# Design review of a minibinder against an outer membrane lipoprotein-sorting protein

A leucine on a loop between two strands stood out at the binding site, with side chains from both binder helices gathered around it. It belonged to the target, an outer membrane lipoprotein-sorting protein from Pseudomonadota. All structures were computer models, and every effect on binding was predicted from them rather than measured.

Target sequence: MKFLLTGLFGLAVAMQAHADPRADVQRAFGQVVDAGGFRGYAQGRLFGPALPAMSGQIEVVFPDRIHASTDEMEFVAIGEQAWIKALGVWSAVDRSLVPVTAFDMGAMRRAIATVHDARIEGASKTSQCAAQVYRFRASGKLPGANADGDLRAWICDGSGRIARLEATDARSGERVILDFDWSRRAAVRAPQG

Starting minibinder, 93 residues: MSRKLTVRDRTEEEYLENLDYLDRFGRVLVSNYKKLSAQYQRQLEESSSEKERKELLEKIEEMKEKFPDLMDMKDRVRKTFKREYKEYLKEKA

Computed backbone of the complex, before any changes:
Amino acid sequence: MKFLLTGLFGLAVAMQAHADPRADVQRAFGQVVDAGGFRGYAQGRLFGPALPAMSGQIEVVFPDRIHASTDEMEFVAIGEQAWIKALGVWSAVDRSLVPVTAFDMGAMRRAIATVHDARIEGASKTSQCAAQVYRFRASGKLPGANADGDLRAWICDGSGRIARLEATDARSGERVILDFDWSRRAAVRAPQG
Amino acid sequence: MSRKLTVRDRTEEEYLENLDYLDRFGRVLVSNYKKLSAQYQRQLEESSSEKERKELLEKIEEMKEKFPDLMDMKDRVRKTFKREYKEYLKEKA
Repeated sequence: MKFLLTGLFGLAVAMQAHADPRADVQRAFGQVVDAGGFRGYAQGRLFGPALPAMSGQIEVVFPDRIHASTDEMEFVAIGEQAWIKALGVWSAVDRSLVPVTAFDMGAMRRAIATVHDARIEGASKTSQCAAQVYRFRASGKLPGANADGDLRAWICDGSGRIARLEATDARSGERVILDFDWSRRAAVRAPQG
Repeated sequence: MSRKLTVRDRTEEEYLENLDYLDRFGRVLVSNYKKLSAQYQRQLEESSSEKERKELLEKIEEMKEKFPDLMDMKDRVRKTFKREYKEYLKEKA
């Protein structure tokens, strides 16, 4: 009788553990901010509206170190210095020509605070982990996306790390997808050459 | 309720910024092509190896093929932005 009165029902309720989807999403993005950067594979308009059809590797060290690489070209920014590699040649360029803007830490925290209407859509298996898919709304520059409306995040069951972020461009209906890579730390260096 | 025109003009401003970006990007492509061509020409003039010269000529042909493809991609994106913006204006008219 003691067993039924104290622990078993409490444990059964705890096994339905996603009682606060908003907090889960905010914590996952907070981990990205706390890591000081991220690595991943980006698809769609993540490189800005001017180069919308590009996909490739991205590395970011907050706030202003960016390395992006596609099959055709490569971009590096470090502070106010920037370089583009095209046709196998690096050229120093103005920072504004790099299509990924700097990541202001305060702006990212403010964007995380806007997360609302969060709910779990269901379970999903990713290449990295078993995850839950969260649907939510947010505004501003999240780590990995410029949010304006509805987003989806795949958050690993065990670690609470974000594995994948999907946003939909409201005008075009195109998906922007970032697959996060936590296997090693992001690093960005000036090109040689 | 009066609002600043900047809110309503945001799509035009973004469009013009995107066109300017593509023009500046195109100038980088042209500059890189000229730099790489000059580099290959200097390497050909300095080479004494027939194998090295053959490899350089192959690289030159690859560059001559890739450069127009990149410029055509850029120009297609520009045309797409112009078309989408014209359609947006018709919807708002």

That leucine, target Leu87, met binder Tyr33 and Leu36 from the first helix and Phe67 and Leu70 from the second. Elsewhere, binder Asn18, Tyr21, Val77 and Phe81 lay along the target's Pro49 to Pro52 loop. Each candidate was built on the best design so far, called the template, and its substitutions were carried forward only if it outranked that design.

1. Changing asparagine 18 to tryptophan was predicted to compromise binding severely. This first-helix asparagine had rested against target Pro49, whereas the variant could not be placed reliably on the target. The indole may have been too large for the space beside the loop.

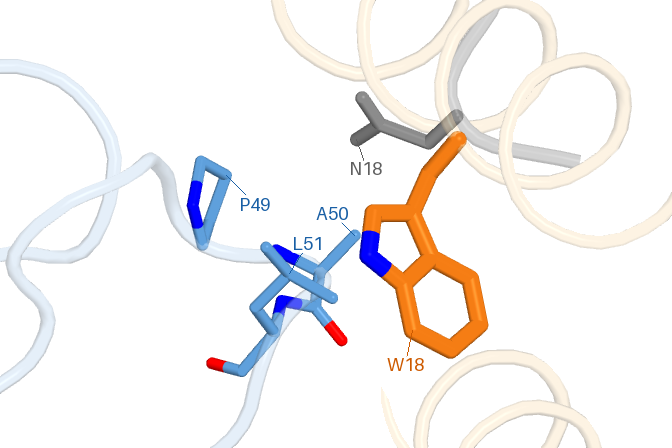
Asparagine 18 to tryptophan, with the old side chain gray, the new one orange, and target Pro49, Ala50 and Leu51 blue. In every panel, a dashed line is a polar contact in that particular model; the text follows the consensus of the predictions, so the two can differ.

2. Once leucine 36 was changed to glutamine, the binder was expected to grip more tightly than the template. Leucine had touched target Leu87 and Val89, while glutamine kept only Val89. A polar amide may have suited a partly exposed position, though the contacts alone did not explain the gain. This candidate became the template.

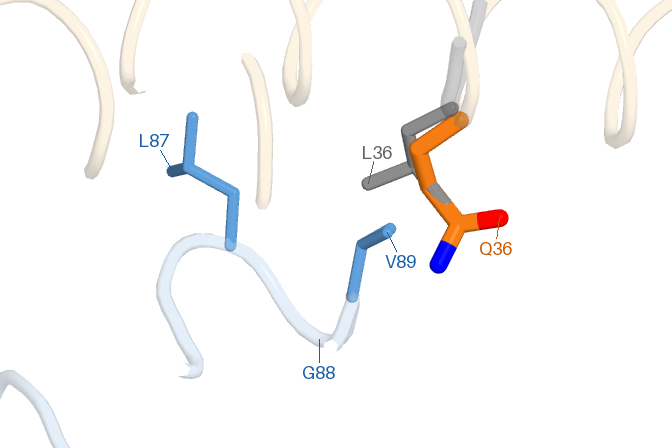
Leucine 36 to glutamine, beside target Leu87, Gly88 and Val89.

3. With tyrosine 21 changed to phenylalanine, predicted binding stayed put. The first-helix ring still lay against target Ala50, Leu51 and Leu97 but lost its hydrogen bond to the Leu97 backbone, suggesting that the hydroxyl added little. The template kept tyrosine.

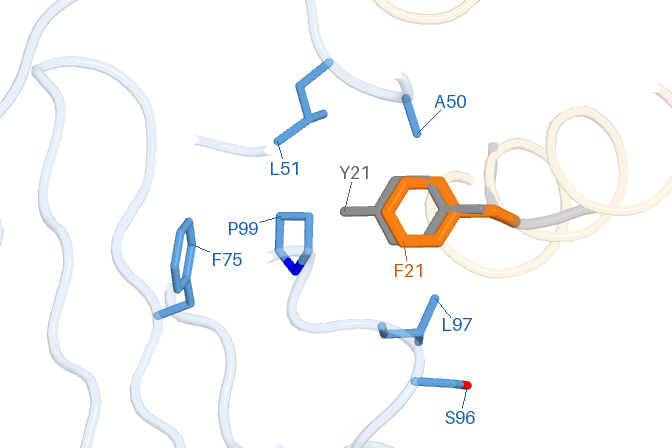
Tyrosine 21 to phenylalanine, among target Ala50, Leu51, Phe75 and Leu97.

4. The phenylalanine 67 to tryptophan variant was predicted to bind far less avidly than the template. Either ring reached target Leu87, but nearby binder Leu70 lost its contact with target Glu72. The larger ring may have disturbed the seating of the second helix.

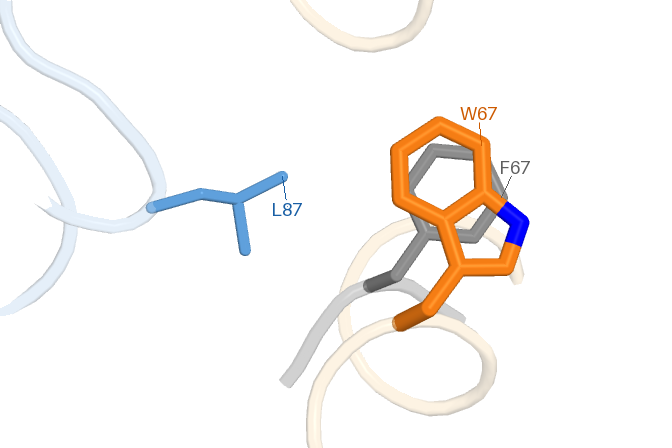
Phenylalanine 67 to tryptophan, next to target Leu87.

5. For this binder, tyrosine 21 to glycine with lysine 35 to isoleucine greatly hindered modelled binding. Glycine gave up the ring's packing and hydrogen bond and only grazed target Leu97. Further along the first helix, Ile35 met target Val89 where lysine had brushed Ser91, and the binder shifted. Losing the ring was a plausible cause, although neither substitution was tested alone.

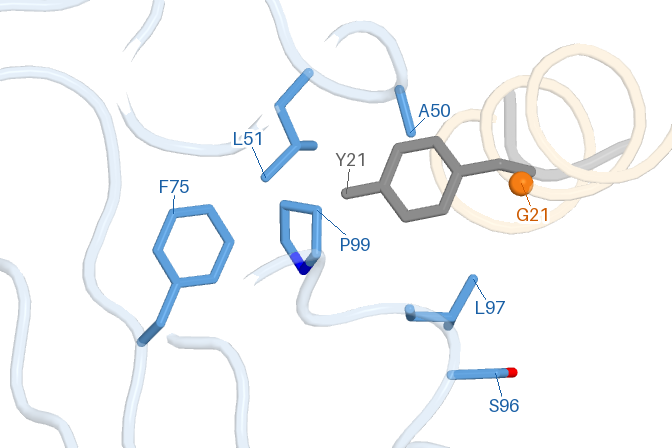
Tyrosine 21 to glycine, among target Ala50, Leu51, Phe75 and Leu97.

6. Changing phenylalanine 25 to tryptophan and threonine 80 to tryptophan was expected to impair binding badly. Phe25 on the first helix had contacted target Met73 and Ile84, while Thr80 on the second had no lasting partner. No dependable complex emerged. Crowding at position 25 was possible, but its share could not be separated.

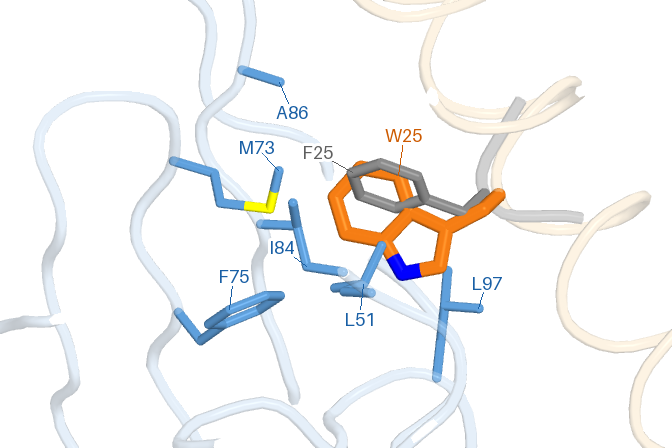
Phenylalanine 25 to tryptophan, facing target Leu51, Met73, Phe75 and Ile84.

7. Once glutamine 36 was changed to valine, the predicted grip was looser than the template's. Both residues touched target Val89, so the contacts offered no explanation. Glutamine had now outranked both leucine and valine, consistent with a preference for a neutral polar side chain.

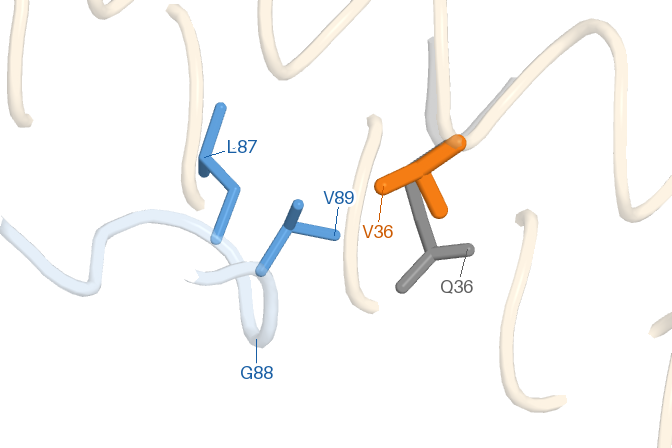
Glutamine 36 to valine, beside target Leu87, Gly88 and Val89.

8. With glutamine 36 changed to arginine and methionine 73 to phenylalanine, computed binding fell sharply. Gln36 had leaned on target Val89, and the binder's second-helix Met73 on target Pro52. The variant had no trustworthy bound arrangement, leaving it unclear whether the new charge, the rigid ring or both were responsible.

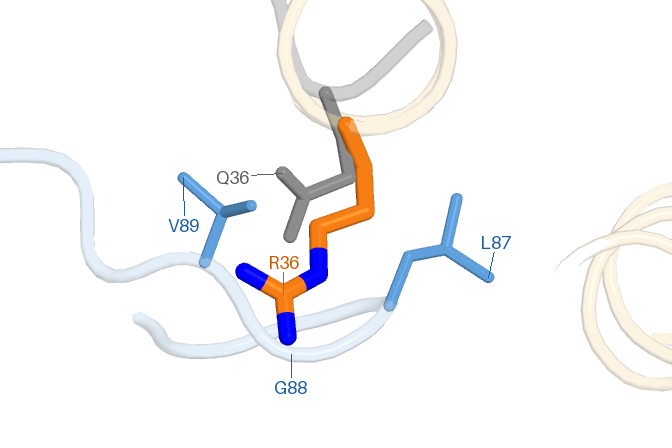
Glutamine 36 to arginine, beside target Leu87, Gly88 and Val89.

9. The variant combining phenylalanine 25 to leucine with valine 77 to serine was predicted to bind far more avidly than the template. Position 25 exchanged target Met73 and Ile84 for Leu51. On the second helix, position 77 traded packing against target Pro52 for a hydrogen bond to the Ala50 backbone. The smaller side chains may have let that loop settle against both helices, but neither could be credited alone. This candidate became the template, retaining Gln36.

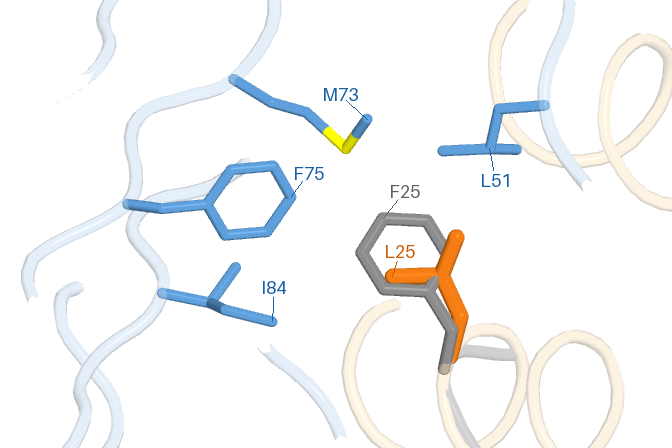
Phenylalanine 25 to leucine, facing target Leu51, Met73, Phe75 and Ile84.

10. Tyrosine 21 to tryptophan with methionine 73 to phenylalanine strongly hindered predicted binding. Trp21 kept the bond to target Leu97 but exchanged Ala50 for Phe47, while Phe73 added target Leu51 to Pro52. The binder moved and, despite gaining other contacts, lost the Leu25 contact with target Leu51 and the Ser77 bond to target Ala50. The added bulk may have unseated it from the loop.

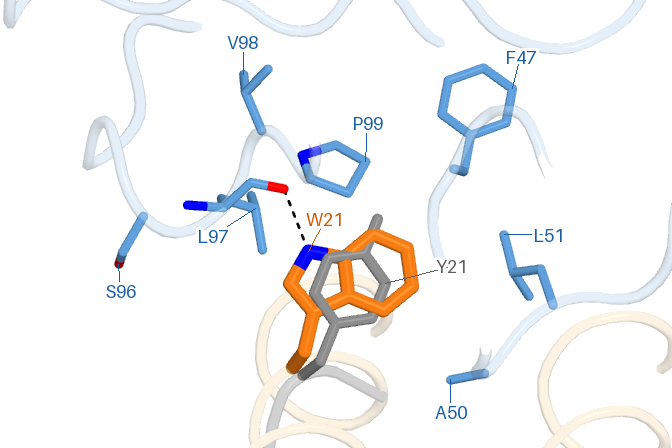
Tyrosine 21 to tryptophan, among target Phe47, Ala50, Leu51 and Leu97.

11. Changing arginine 3 to aspartate and arginine 10 to leucine was expected to leave binding essentially untouched. Neither arginine, both in the binder's N-terminal loop, had engaged the target consistently. In a shifted arrangement, Asp3 skimmed target Thr101 and Asn146, Leu10 and Asn18 met target Pro49, and binder Met73 moved from target Pro52 to Glu72. Leu25 and Ser77 lost their hold on the target loop, so gains and losses may have cancelled. Neither substitution was kept.

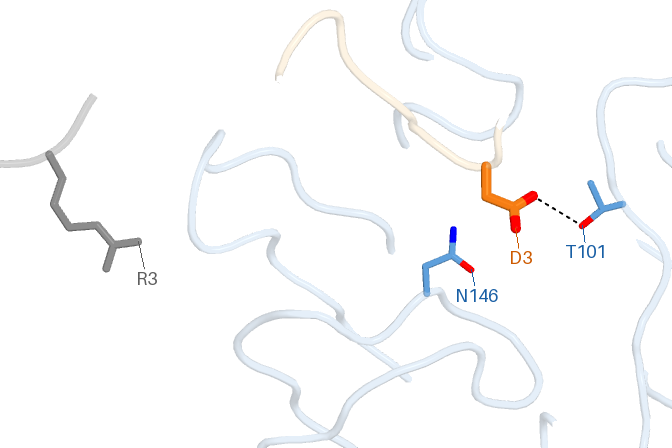
Arginine 3 to aspartate near target Thr101 and Asn146, with the old binder overlaid on the new pose.

12. Once leucine 70 was changed to tyrosine and methionine 73 to phenylalanine, the modelled grip was far looser than the template's. Tyr70 kept target Leu87 but swapped Glu72 for Ala86, and Phe73 spread from target Pro52 onto Leu51, Glu72 and Met73. Binder Leu25 lost target Leu51, and Ser77 its bond to target Ala50. Every candidate containing Phe73 had fared poorly, which suggested crowding, though it always came with another substitution.

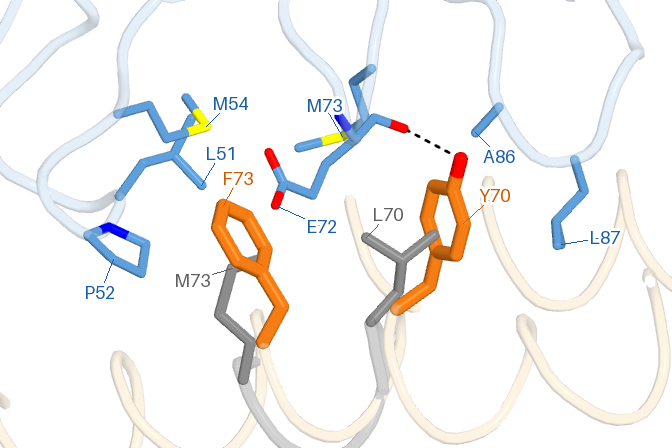
Methionine 73 to phenylalanine and leucine 70 to tyrosine, with target Leu51, Pro52, Glu72, Met73, Ala86 and Leu87.

13. With only arginine 3 changed to aspartate, predicted binding held level. Neither side chain made a persistent target contact, which probably explained why reversing the charge mattered so little. The template was unchanged.

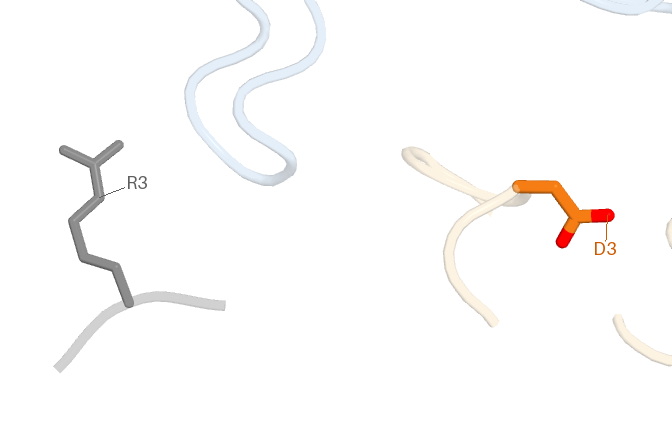
Arginine 3 to aspartate, with the old binder overlaid on the new pose and no target residue close enough to draw.

14. The arginine 10 to leucine variant was expected to bind about as well as the template. Unlike arginine, leucine reached target Pro49, as did Asn18, and the repositioned binder brought its Thr6 against target Ser172 and Glu174. These gains may have offset the loop contacts lost by binder Leu25, Met73 and Ser77. The template kept arginine.

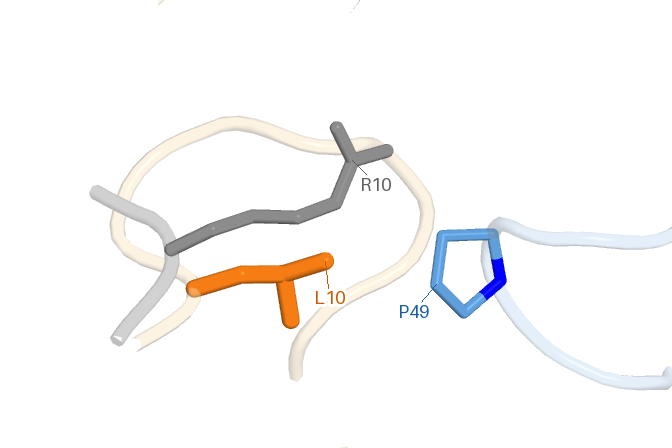
Arginine 10 to leucine, next to target Pro49.

15. For this binder, asparagine 18 to arginine with valine 28 to tryptophan severely hindered computed binding. Arg18 kept target Ala50 and added packing and a backbone hydrogen bond at Pro49, but brought its positive charge near target Arg45. Trp28, also on the first helix, extended beyond target Val93 to Ile84, Ala86 and Leu97. Binder Arg24 lost its packing against target Leu97, and Asn32 its backbone bonds to target Ala86 and Val89. Repulsion, crowding or both may have outweighed the new contacts.

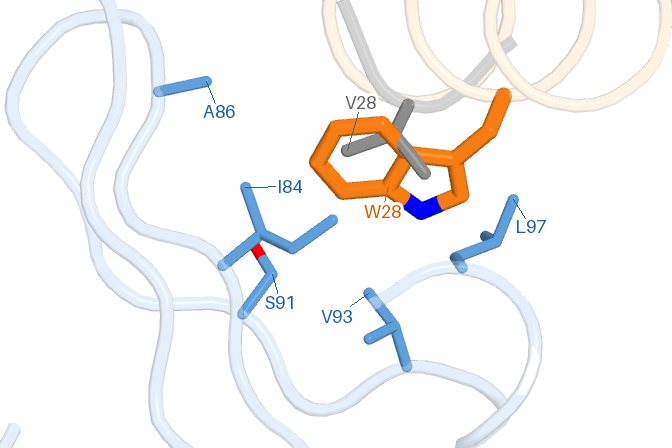
Valine 28 to tryptophan, facing target Ile84, Ala86, Ser91, Val93 and Leu97.

16. Changing leucine 25 to methionine was predicted to leave binding much as it was. Methionine lay against target Phe75 and Ile84 instead of Leu51, suggesting that this hydrophobic patch could accept an aliphatic chain in more than one way. Leucine stayed.

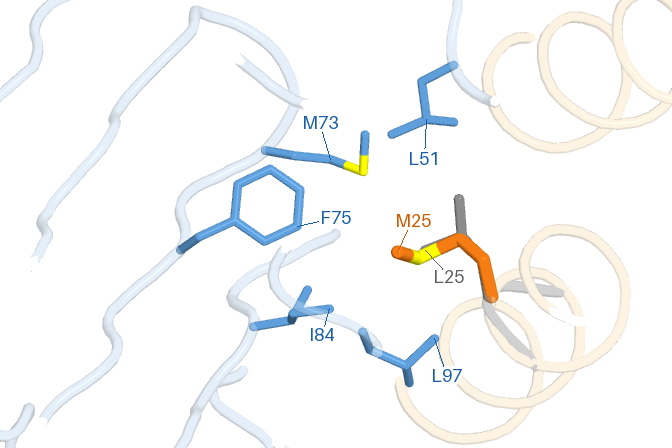
Leucine 25 to methionine, facing target Leu51, Met73, Phe75 and Ile84.

17. Once threonine 6 was changed to valine and glutamate 14 to isoleucine, the expected grip roughly matched the template's. Loop position 6 had no stable target partner before or after. Ile14 on the first helix gave up glutamate's salt bridge to target Arg171, while binder Met73 gained target Met54. The bridge appeared dispensable, but neither substitution was adopted.

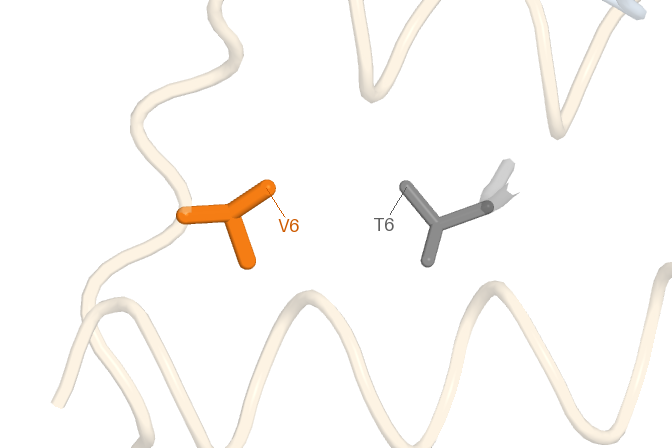
Threonine 6 to valine, with the old binder overlaid on the new pose and no target residue near enough to show.

18. With asparagine 32 changed to alanine, computed binding stayed about the same. This first-helix asparagine had packed against target Val89 and hydrogen-bonded to Ser91 and the backbones of Ala86 and Val89. Alanine made only glancing contact there, while binder Lys35 gained target Val89. The bonds may have done little more than repay the cost of removing water from the amide. Asparagine was retained.

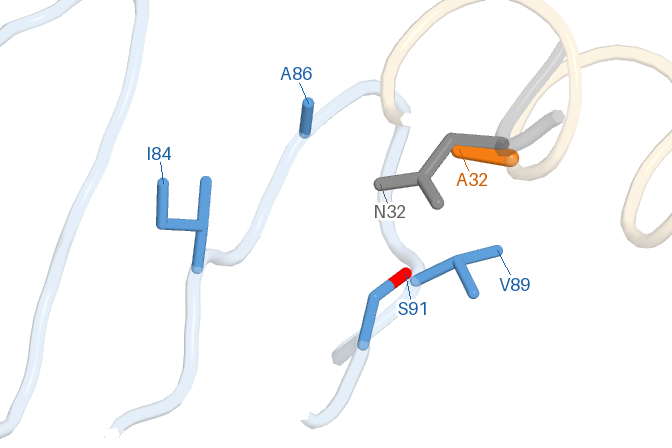
Asparagine 32 to alanine, beside target Ile84, Ala86, Val89 and Ser91.

The best design overall was candidate 9, carrying leucine 36 to glutamine, phenylalanine 25 to leucine and valine 77 to serine. Its predicted binding was far better than the starting design's, and its interface was modelled with confidence.

Final sequence: MSRKLTVRDRTEEEYLENLDYLDRLGRVLVSNYKKQSAQYQRQLEESSSEKERKELLEKIEEMKEKFPDLMDMKDRSRKTFKREYKEYLKEKA

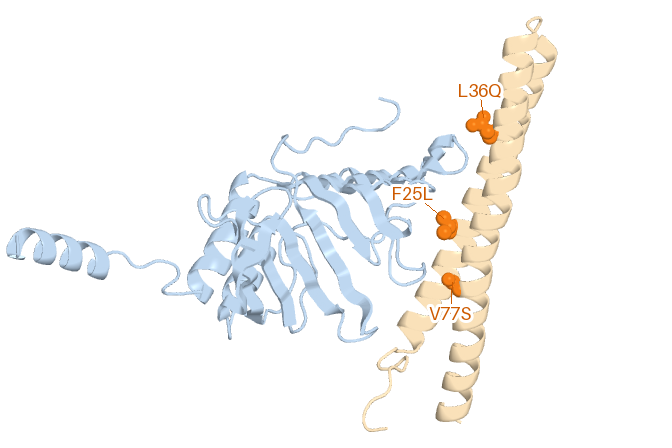
The whole final complex, with the target pale blue, the binder pale orange and side chains that differ from the start as orange spheres.

The predictions favored a binder that held the target's Pro49 to Pro52 loop with both helices while surrounding target Leu87. Binder Asn18, Tyr21, Leu22, Leu25, Met73, Ser77 and Phe81 lined that loop, and Tyr33, Phe67 and Leu70 covered the leucine. Binder Arg24 and Val28 added contacts around target Val93, Ser96 and Leu97. The preferred side chains were tyrosine or phenylalanine at 21, leucine or methionine at 25 together with serine at 77, and neutral, polar glutamine at 36 beside target Val89. Positions 3, 6, 10, 14 and 32 tolerated the substitutions tried, even where a salt bridge or hydrogen bonds disappeared.

The predictions chiefly disfavored extra aromatic bulk. Tryptophan at 18 or 67 was costly alone, and combinations containing tryptophan at 21, 25, 28 or 80, tyrosine at 70 or phenylalanine at 73 also ranked poorly. So did valine at 36 and combinations with glycine at 21 or arginine at 18 or 36. In these models, side chains sized to fit the target's loops served better than larger ones that touched more of its surface.